The target is a nuclear transport factor 2 family protein from Steroidobacteraceae: MQGNSQISAVVDRYFEGLYKGDVDLLRSVFHPQAQLFGEVRGKPYHNTLDGYLTAVAGRPSPHAKAEPFEMQLLSVEVVNQVASVRARCPMLGLIYIDFLSLANDGTGWRIVNKTFTHVDA

The starting binder is a nanobody (VHH): QVQLQESGGGLVQAGGSLRLSCAASGSISGFYGFGWYRQAPGKQRELVAVISEYGTYYADSVKGRFTISRDNAKNTVYLQMDSLRPEDTAVYYCNALRSAIGIDQYWGQGTQVTVSS

Computed backbone of the complex, before any changes:
């Protein structure tokens, strides 16, 4: 079936959620038990989904700051009911590189892990 | 480590008001932000409001009726709830993030709000 296009649709909603700071949209594309790991300015990062959504809601979104929308899907790999995605998300002064793990448990594709860093332009 | 305790819930008629408090056991100065969540029976927990150094956020369902605020001297976060509706009935939870990068998050045990017609 159309696993790659279904994954791209989830990632498009993720990008819109990031760009607009839309916590309901972001909640809809993440698994409720998702974990987020990474680094920001050299410091380790770890959060649960609820903590992440509180943080998103607590900051100005890229849209509210009139930033251009420049989120890009870089790669998708799908094997059966799991997928790996790499994305580039320039926002709020950083260029994030996201590694997203997705799974489909029969109720739809959701992001179960976000691992990320940021790079220089 | 910080402990959070909500209070101020109760039974109120539709159209009424309540003020919830979230008292922290230590200083909340320097925390990134605070949120109020709610969960009705049989529903998923939803984010209601957030206050941070960058401002406030409100869910669409409560905009114009609810106001989040904080008093750092009292280490307390408030949720003023006006024009209450039966659909606001839920357990309300306070959430605190020490930093945006996240491990140090804290939750209260919740306070019940019941809005009758």
């Amino acid at each position: 079936m159309q696993g790659n296009s279904q994954i791209s649709a989830v990632v498009d909603r993720y990008f819109e959620g990031l760009y607009k700071g839309d916590v309901d949209l972001l909640r809809s594309v993440f698994h409720p038990q998702a974990q987020l790991f990474g680094e920001v300015r050299g410091k380790p990062y770890h959060n649960t989904l609820d903590g992440y959504l509180t943080a998103v809601a607590g900051r100005p979104s890229p849209h509210a700051k009139a930033e251009p929308f420049e989120m890009q899907l870089l790669s998708v790999e799908v094997v059966n009911q799991v997928a790996s995605v790499r994305a580039r998300c320039p926002m709020l002064g950083l260029i994030y590189i996201d590694f997203l793990s997705l799974a489909n448990d029969g109720t739809g594709w959701r992001i179960v892990n976000k691992t990320f860093t940021h790079v220089d332009a | 480590q910080v402990q959070l305790q909500e209070s101020g819930g109760g039974l109120v008629q539709a159209g009424g008001s309540l003020r919830l408090s979230c008292a922290a056991s230590g200083s909340i100065s320097g925390f990134y932000g605070f949120g109020w969540y709610r969960q009705a029976p049989g529903k998923q927990r939803e984010l209601v409001a957030v206050i941070s150094e960058y401002g406030t956020y409100y869910a669409d369902s409560v905009k114009g009726r609810f106001t989040i605020s904080r008093d750092n001297a009292k280490n307390t976060v408030y949720l003023q709830m006006d024009s209450l509706r039966p659909e606001d009935t839920a357990v309300y939870y306070c959430n605190a993030l020490r930093s945006a990068i996240g491990i140090d998050q804290y939750w209260g045990q919740g306070t019940q709000v019941t809005v009758s017609s």

The site centers on a target helix running through Asp50, Thr54, Ala55, Ala57 and Gly58, followed by a loop with Arg59 and Pro60. Flanking it are target Val23, on another helix, and strands carrying Val40 and Lys43 through Asn47.

The nanobody meets the central helix with all three CDR loops and its framework, where its Arg45 forms a salt bridge with target Asp50. CDR3 also reaches the strands. Residues are numbered sequentially along each chain, without an antibody scheme.

All structures and binding effects here are computed; none of these binders has been made or tested. Each variant is compared with its parent, the best design up to that point.

## Variant 1: I103T

Swapping CDR3's Ile103 for threonine leaves computed binding about the same. Isoleucine rests against target His46 and shares a backbone hydrogen bond with it, whereas threonine only grazes target Pro44. A new hydrogen bond from binder Tyr37 to the backbone of target Thr54 may offset the loss. The starting design remains the parent.

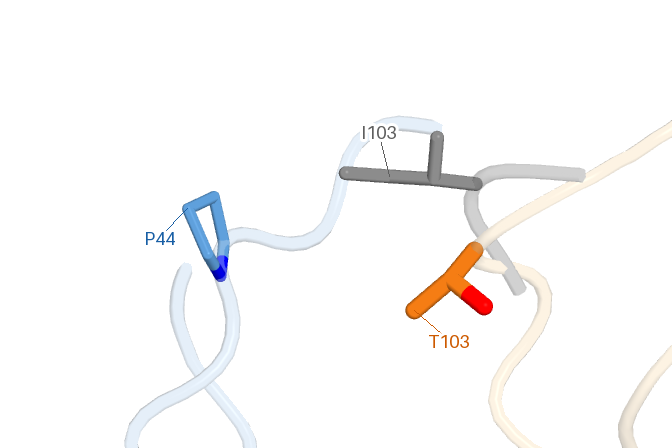
I103T near target Pro44, with the old binder laid onto the new pose, the old side chain gray, the new one orange and the target blue. Dashes in these pictures mark polar contacts in a single prediction; the text counts only contacts that most of the models share.

## Variant 2: S52Y

With tyrosine replacing Ser52 in CDR2, computed binding goes down sharply. Serine sits against target Gly58 and hydrogen-bonds to its backbone. A large ring probably cannot fit so close to the helix, though the variant has no reliable pose to confirm this.

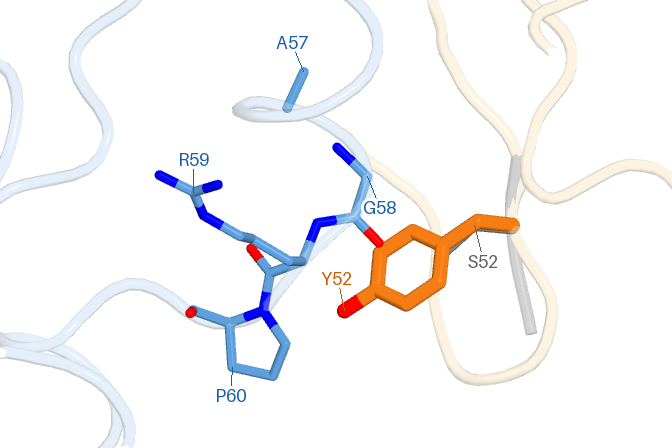
S52Y laid onto the parent's pose, beside target Ala57, Gly58, Arg59 and Pro60.

## Variant 3: I103G

Glycine in place of binder Ile103 has a positive predicted effect. The side-chain packing on target His46 disappears, but the hydrogen bond between their backbones survives. Glycine's flexibility may let CDR3 lie along the strand with less strain. This variant becomes the parent.

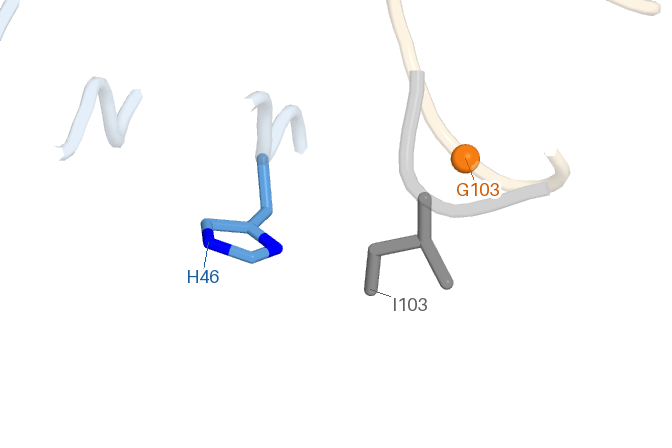
I103G beside target His46.

## Variant 4: G102T

Next door in CDR3, changing Gly102 to threonine makes little difference to computed binding. Glycine lightly brushes target Tyr45, His46 and Asn47, and threonine is similarly loose against Pro44 and His46. There seems to be room for a side chain but little reward, and the swap is not kept.

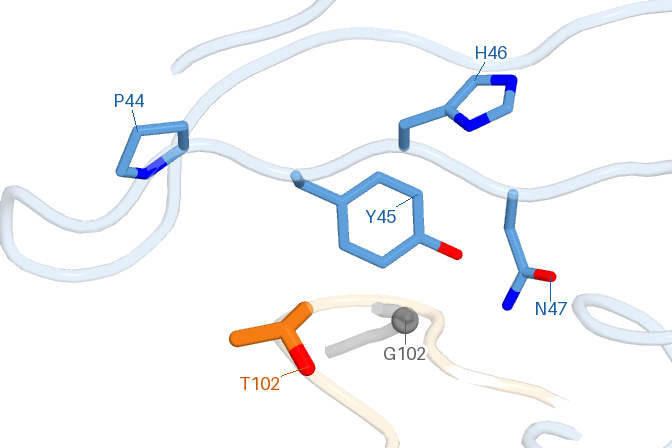
G102T with target Pro44, Tyr45, His46 and Asn47.

## Variant 5: S52G

Binder Ser52 becomes glycine, and the predicted effect is strongly negative. No dependable pose emerges, but glycine lacks the hydroxyl that serine offers to the backbone of target Gly58. Since both growing and shrinking the residue hurt, the position appears to need a small hydrogen-bonding group.

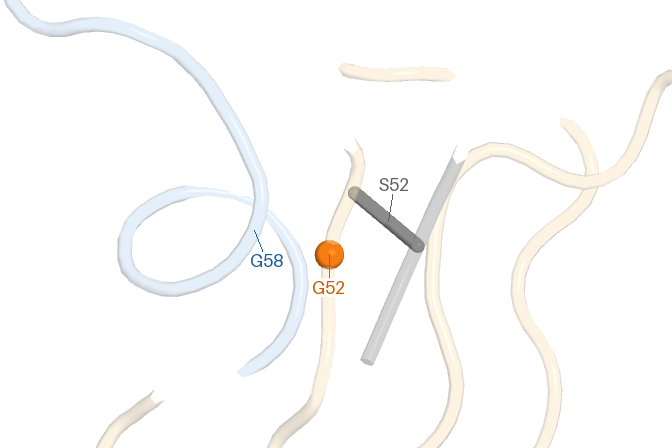
S52G next to target Gly58.

## Variant 6: G35R, Y57W, A100T, I101F

This variant combines G35R in CDR1, Y57W in CDR2, and A100T and I101F in CDR3. Computed binding falls steeply.

In the parent, binder Gly35 and Ala100 make only glancing contact, Tyr57 lies on target Val23 and Ala57, and binder Ile101 covers target Val40, Lys43 and Tyr45. Every swap adds bulk, so crowding is plausible. The variant cannot be placed with confidence, however, and no single swap can be blamed.

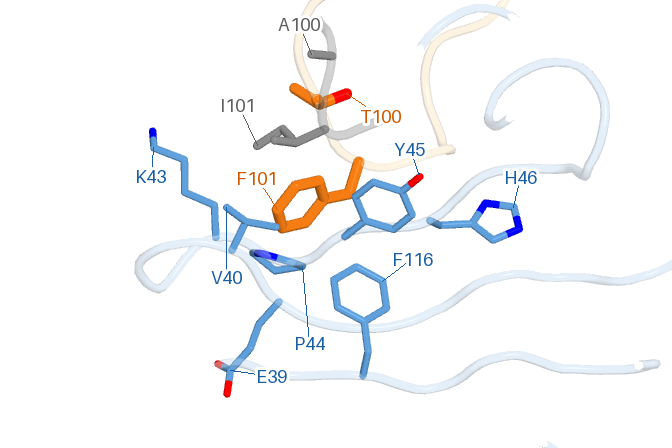
I101F and A100T laid onto the parent's pose, near target residues including Val40, Lys43 and Tyr45.

## Variant 7: T56I

Computed binding goes down when CDR2's Thr56 becomes isoleucine. Neither residue holds a steady contact with the target, so the cost looks indirect. Binder Tyr32 loses its hydrogen bonds to the backbone of target Gly58 and Arg59, and binder Ile101 leaves target Val40. The contacts do not show how the swap causes this.

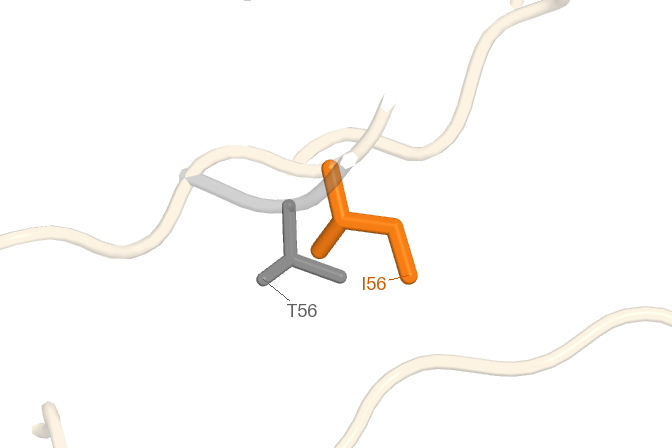
T56I, with no target residue close enough to draw.

## Variant 8: Y32F, Y54E, R98K, I101D

Together, Y32F in CDR1, Y54E in CDR2, and R98K and I101D in CDR3 have a neutral predicted effect, so the parent stays.

Lacking a hydroxyl, binder Phe32 gives up tyrosine's hydrogen bonds but still leans on target Gly58. Binder Glu54 lies against target Arg59 and Pro60, while binder position 98 stays out of steady contact. Binder Asp101 trades isoleucine's packing for a hydrogen bond from its backbone to target Tyr45. These changes may each be mild, or they may cancel.

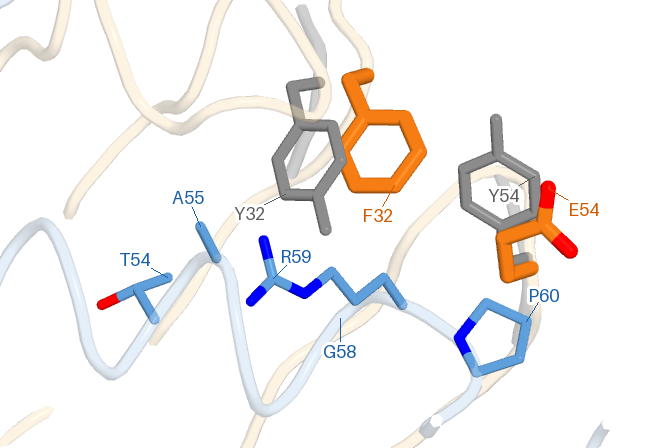
Y32F and Y54E with target Thr54, Ala55, Gly58, Arg59 and Pro60.

## Variant 9: Y54F

Computed binding holds steady with phenylalanine in place of binder Tyr54. Both rings rest on target Pro60, which suggests that the hydroxyl adds little. The parent keeps its tyrosine.

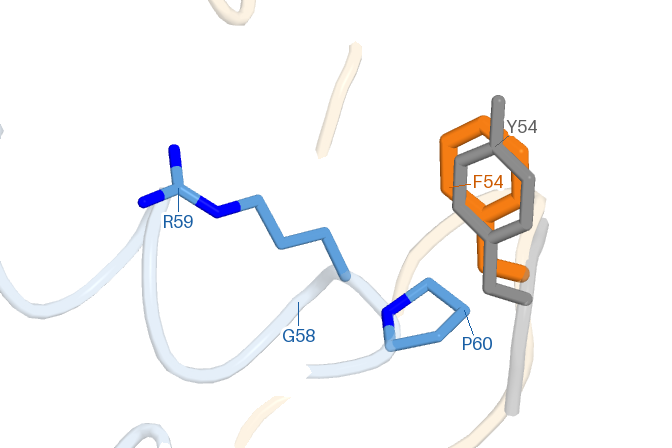
Y54F beside target Gly58, Arg59 and Pro60.

## Variant 10: Y32G

Cutting CDR1's Tyr32 back to glycine has a negative predicted effect. Tyrosine covers target Ala55 and Gly58 and hydrogen-bonds to their backbone and that of Arg59. Glycine keeps none of this. Small target residues leave the helix surface exposed here, and a broad ring seems well suited to covering it.

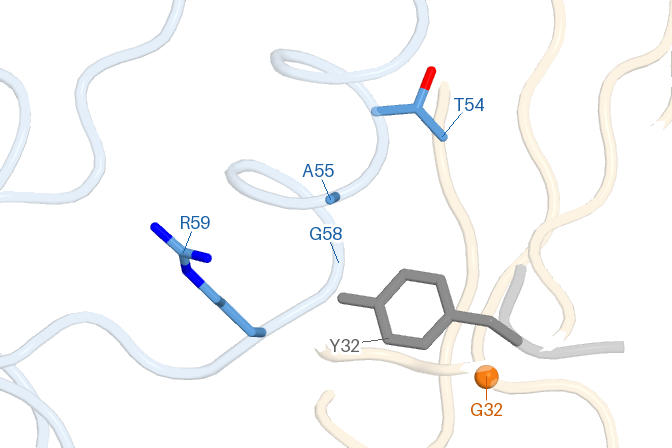
Y32G with target Thr54, Ala55, Gly58 and Arg59.

## Variant 11: L97S

Serine replaces Leu97 in CDR3, and computed binding goes far down. Leucine presses on target Thr54 and Ala55, whose methyl groups suit a hydrophobic partner, while the short, polar serine makes no lasting contact. The loss appears to spread: binder Tyr32 lets go of target Ala55, and binder Asn95 loses its hydrogen bond to target Thr54.

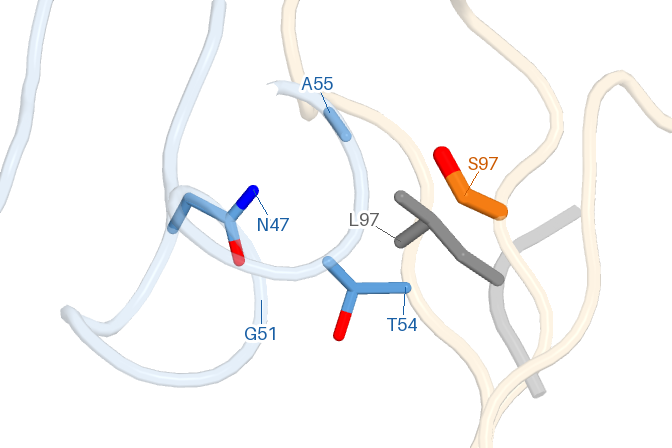
L97S facing target Asn47, Gly51, Thr54 and Ala55.

## Variant 12: Y57A

The predicted effect of swapping CDR2's Tyr57 for alanine is strongly negative. Tyrosine spans target Val23 and Ala57, a nonpolar patch shared between two helices. Alanine just reaches target Ala57, probably leaving much of that patch uncovered.

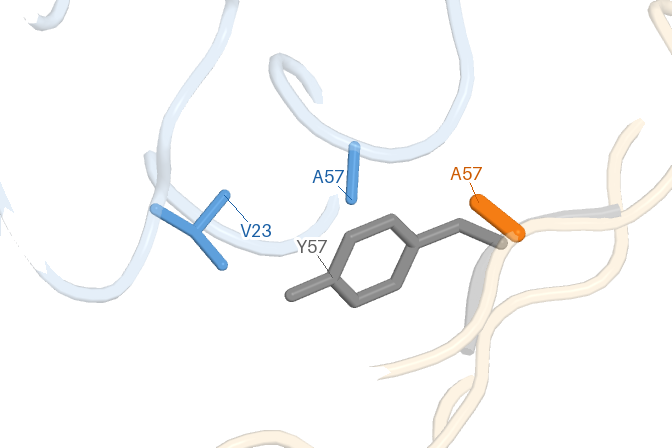
Y57A with target Val23 and Ala57.

## Variant 13: G102P

Putting proline at binder Gly102 sends computed binding sharply down. Proline gains packing on target Pro44, where glycine only skims the strand. However, binder Ile101 loses target Val40, and binder Tyr32 loses its hydrogen bonds to target Gly58 and Arg59. Threonine is tolerated here, so proline's rigid backbone or missing amide hydrogen is a likelier cause than size.

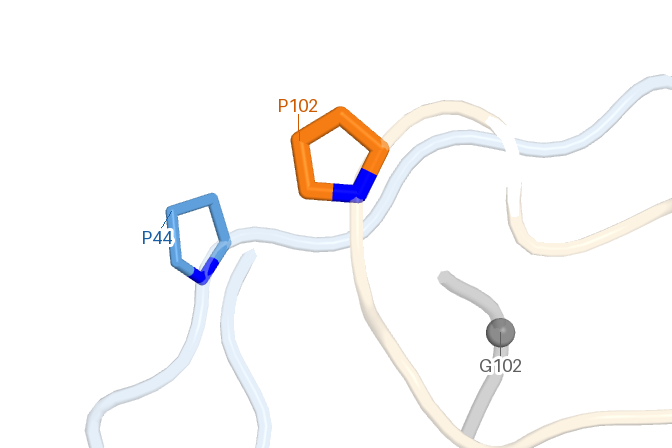
G102P near target Pro44, with the old binder laid onto the new pose.

## Variant 14: L97G

Changing binder Leu97 to glycine brings a large drop in computed binding. As with serine, the packing on target Thr54 and Ala55 vanishes, along with binder Tyr32's hydrogen bond to target Ala55. The common thread appears to be the loss of leucine's hydrophobic bulk.

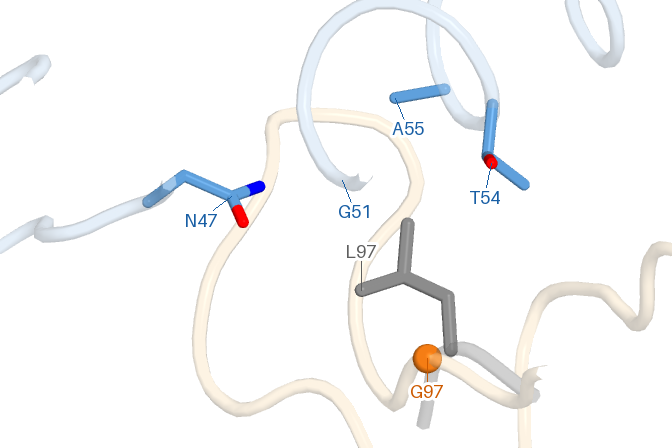
L97G facing target Asn47, Gly51, Thr54 and Ala55.

## Variant 15: S52M

Methionine at binder Ser52 has a strongly negative predicted effect. The pose is uncertain, but methionine is much longer than serine and cannot replace its hydrogen bond to target Gly58. Tyrosine, glycine and methionine all point to a need for both serine's size and its hydroxyl.

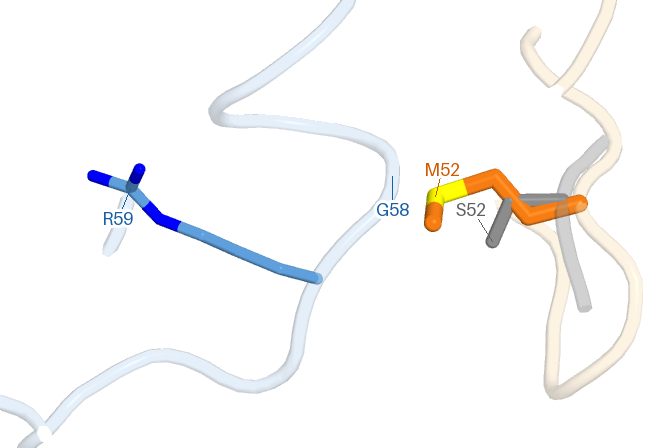
S52M laid onto the parent's pose, beside target Gly58 and Arg59.

## Variant 16: Y32F, Y54E, A100E, G102T

Here Y32F in CDR1 and Y54E in CDR2 join A100E and G102T in CDR3. Computed binding goes up, and all four swaps pass into the new parent.

Where binder Ala100 only brushes target Tyr45 and Ala55, the longer, negatively charged Glu100 forms a salt bridge with target Arg59. Binder Phe32 keeps the packing on target Ala55 and Gly58 without tyrosine's hydrogen bonds. Binder Glu54 stays on target Pro60, and binder Thr102 touches the strand lightly.

The salt bridge is an appealing explanation, since the other three swaps have appeared in neutral variants. Still, A100E is not tried alone, so the gain belongs to the set.

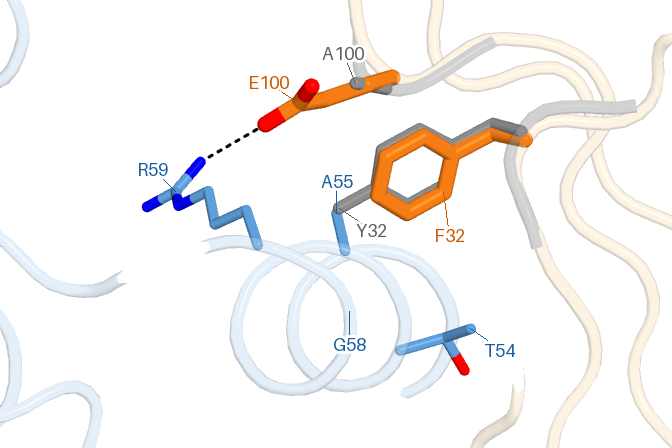
Y32F and A100E with target Thr54, Ala55, Gly58 and Arg59.

## Variant 17: Q105N

Shortening CDR3's Gln105 to asparagine has a positive predicted effect. Glutamine hydrogen-bonds to target Asn47, Thr48 and the backbone of Gly51, while asparagine keeps only the bond to Asn47.

Elsewhere, the backbone of binder Gly103 gains a hydrogen bond to target Asn47, binder Thr102 meets target Lys43, and framework Leu47 meets target Leu53. The shorter amide may let the surfaces settle closer together. The swap is carried forward.

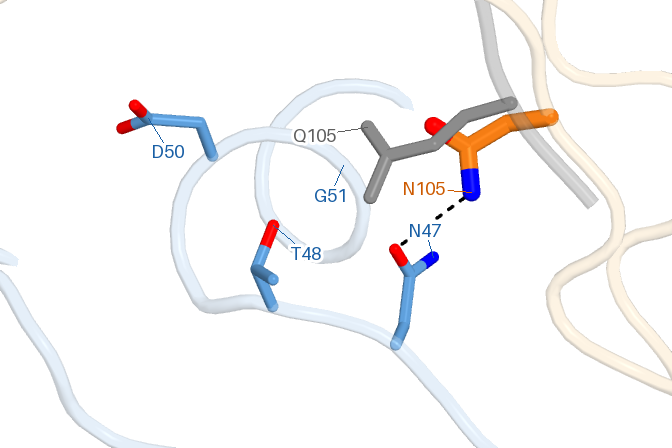
Q105N among target Asn47, Thr48, Asp50 and Gly51.

## Variant 18: Y57V

With valine replacing binder Tyr57, computed binding goes down steeply. Valine loses target Val23 and only grazes Ala57, and binder Leu47 also slips off target Val23. Taken with the alanine result, this suggests that a hydrophobic side chain is not enough without the ring's reach.

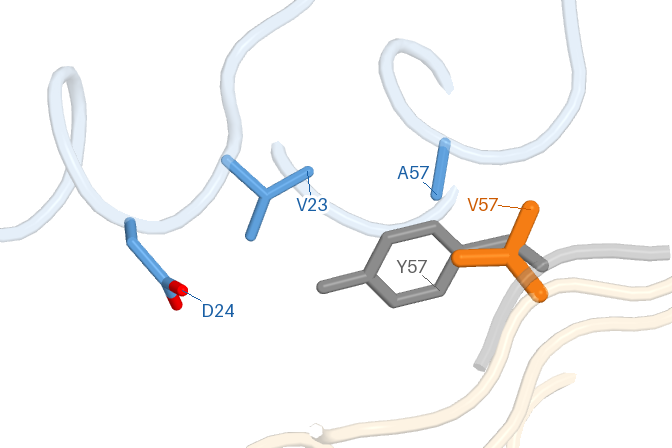
Y57V with target Val23, Asp24 and Ala57.

## Variant 19: G103S

Binder Gly103 becomes serine, and the predicted effect is negative. Serine packs against target His46 but loses glycine's backbone hydrogen bond to target Asn47. Neighboring binder Thr102 also loses its backbone pairing with target His46 and its contact with Lys43. Even a small side chain seems to disturb the loop's fit along the strand, so glycine stays.

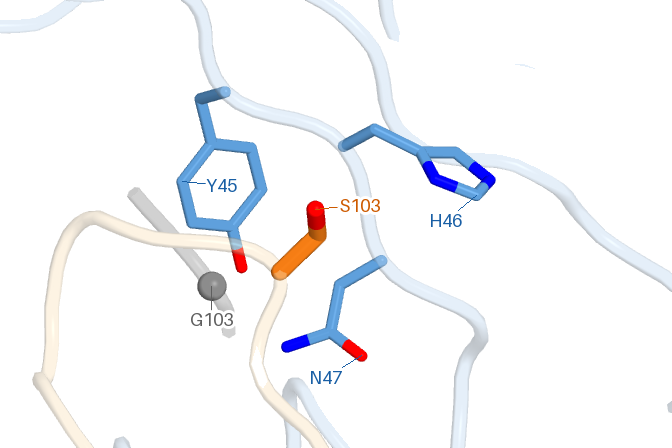
G103S beside target Tyr45, His46 and Asn47.

## What this target wants

The best design overall is variant 17: QVQLQESGGGLVQAGGSLRLSCAASGSISGFFGFGWYRQAPGKQRELVAVISEEGTYYADSVKGRFTISRDNAKNTVYLQMDSLRPEDTAVYYCNALRSEITGDNYWGQGTQVTVSS

It carries Y32F, Y54E, A100E, G102T, I103G and Q105N. Its computed binding is far better than that of the starting design, and its interface is predicted with confidence.

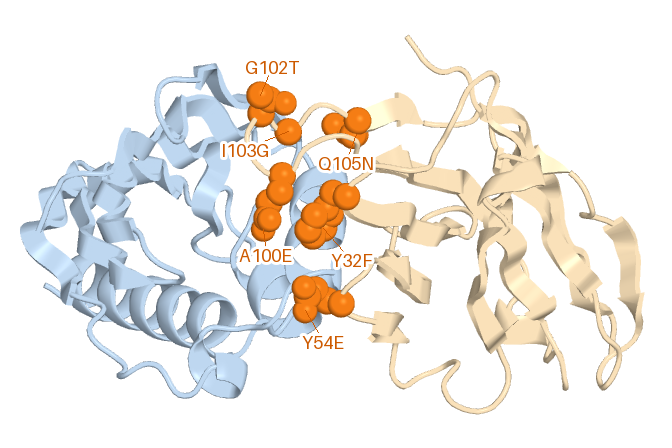
The final complex, with the target pale blue, the binder pale orange and side chains that differ from the start shown as orange spheres.

The predictions favor a close fit around the target's central helix. On the binder, that means a small hydroxyl at Ser52 for target Gly58, a long aromatic side chain at Tyr57 for target Val23 and Ala57, and hydrophobic bulk at Leu97 for target Thr54 and Ala55. Binder position 32 favors a ring, apparently with or without a hydroxyl, while position 54 is more forgiving. Binder Tyr37, Arg45, Asn95 and Trp107 surround target Asp50 and Thr54, though no swap probes their importance.

Along the target's strands, the predictions favor backbone hydrogen bonds from CDR3, with glycine at 103 and the shorter amide of asparagine at 105. An acidic binder residue at 100, paired with target Arg59, is part of a favorable combination. The changes to avoid in the binder are replacing Ser52, shrinking residues 32, 57 or 97, putting proline at 102 or isoleucine at 56, and adding bulk at several contact positions at once.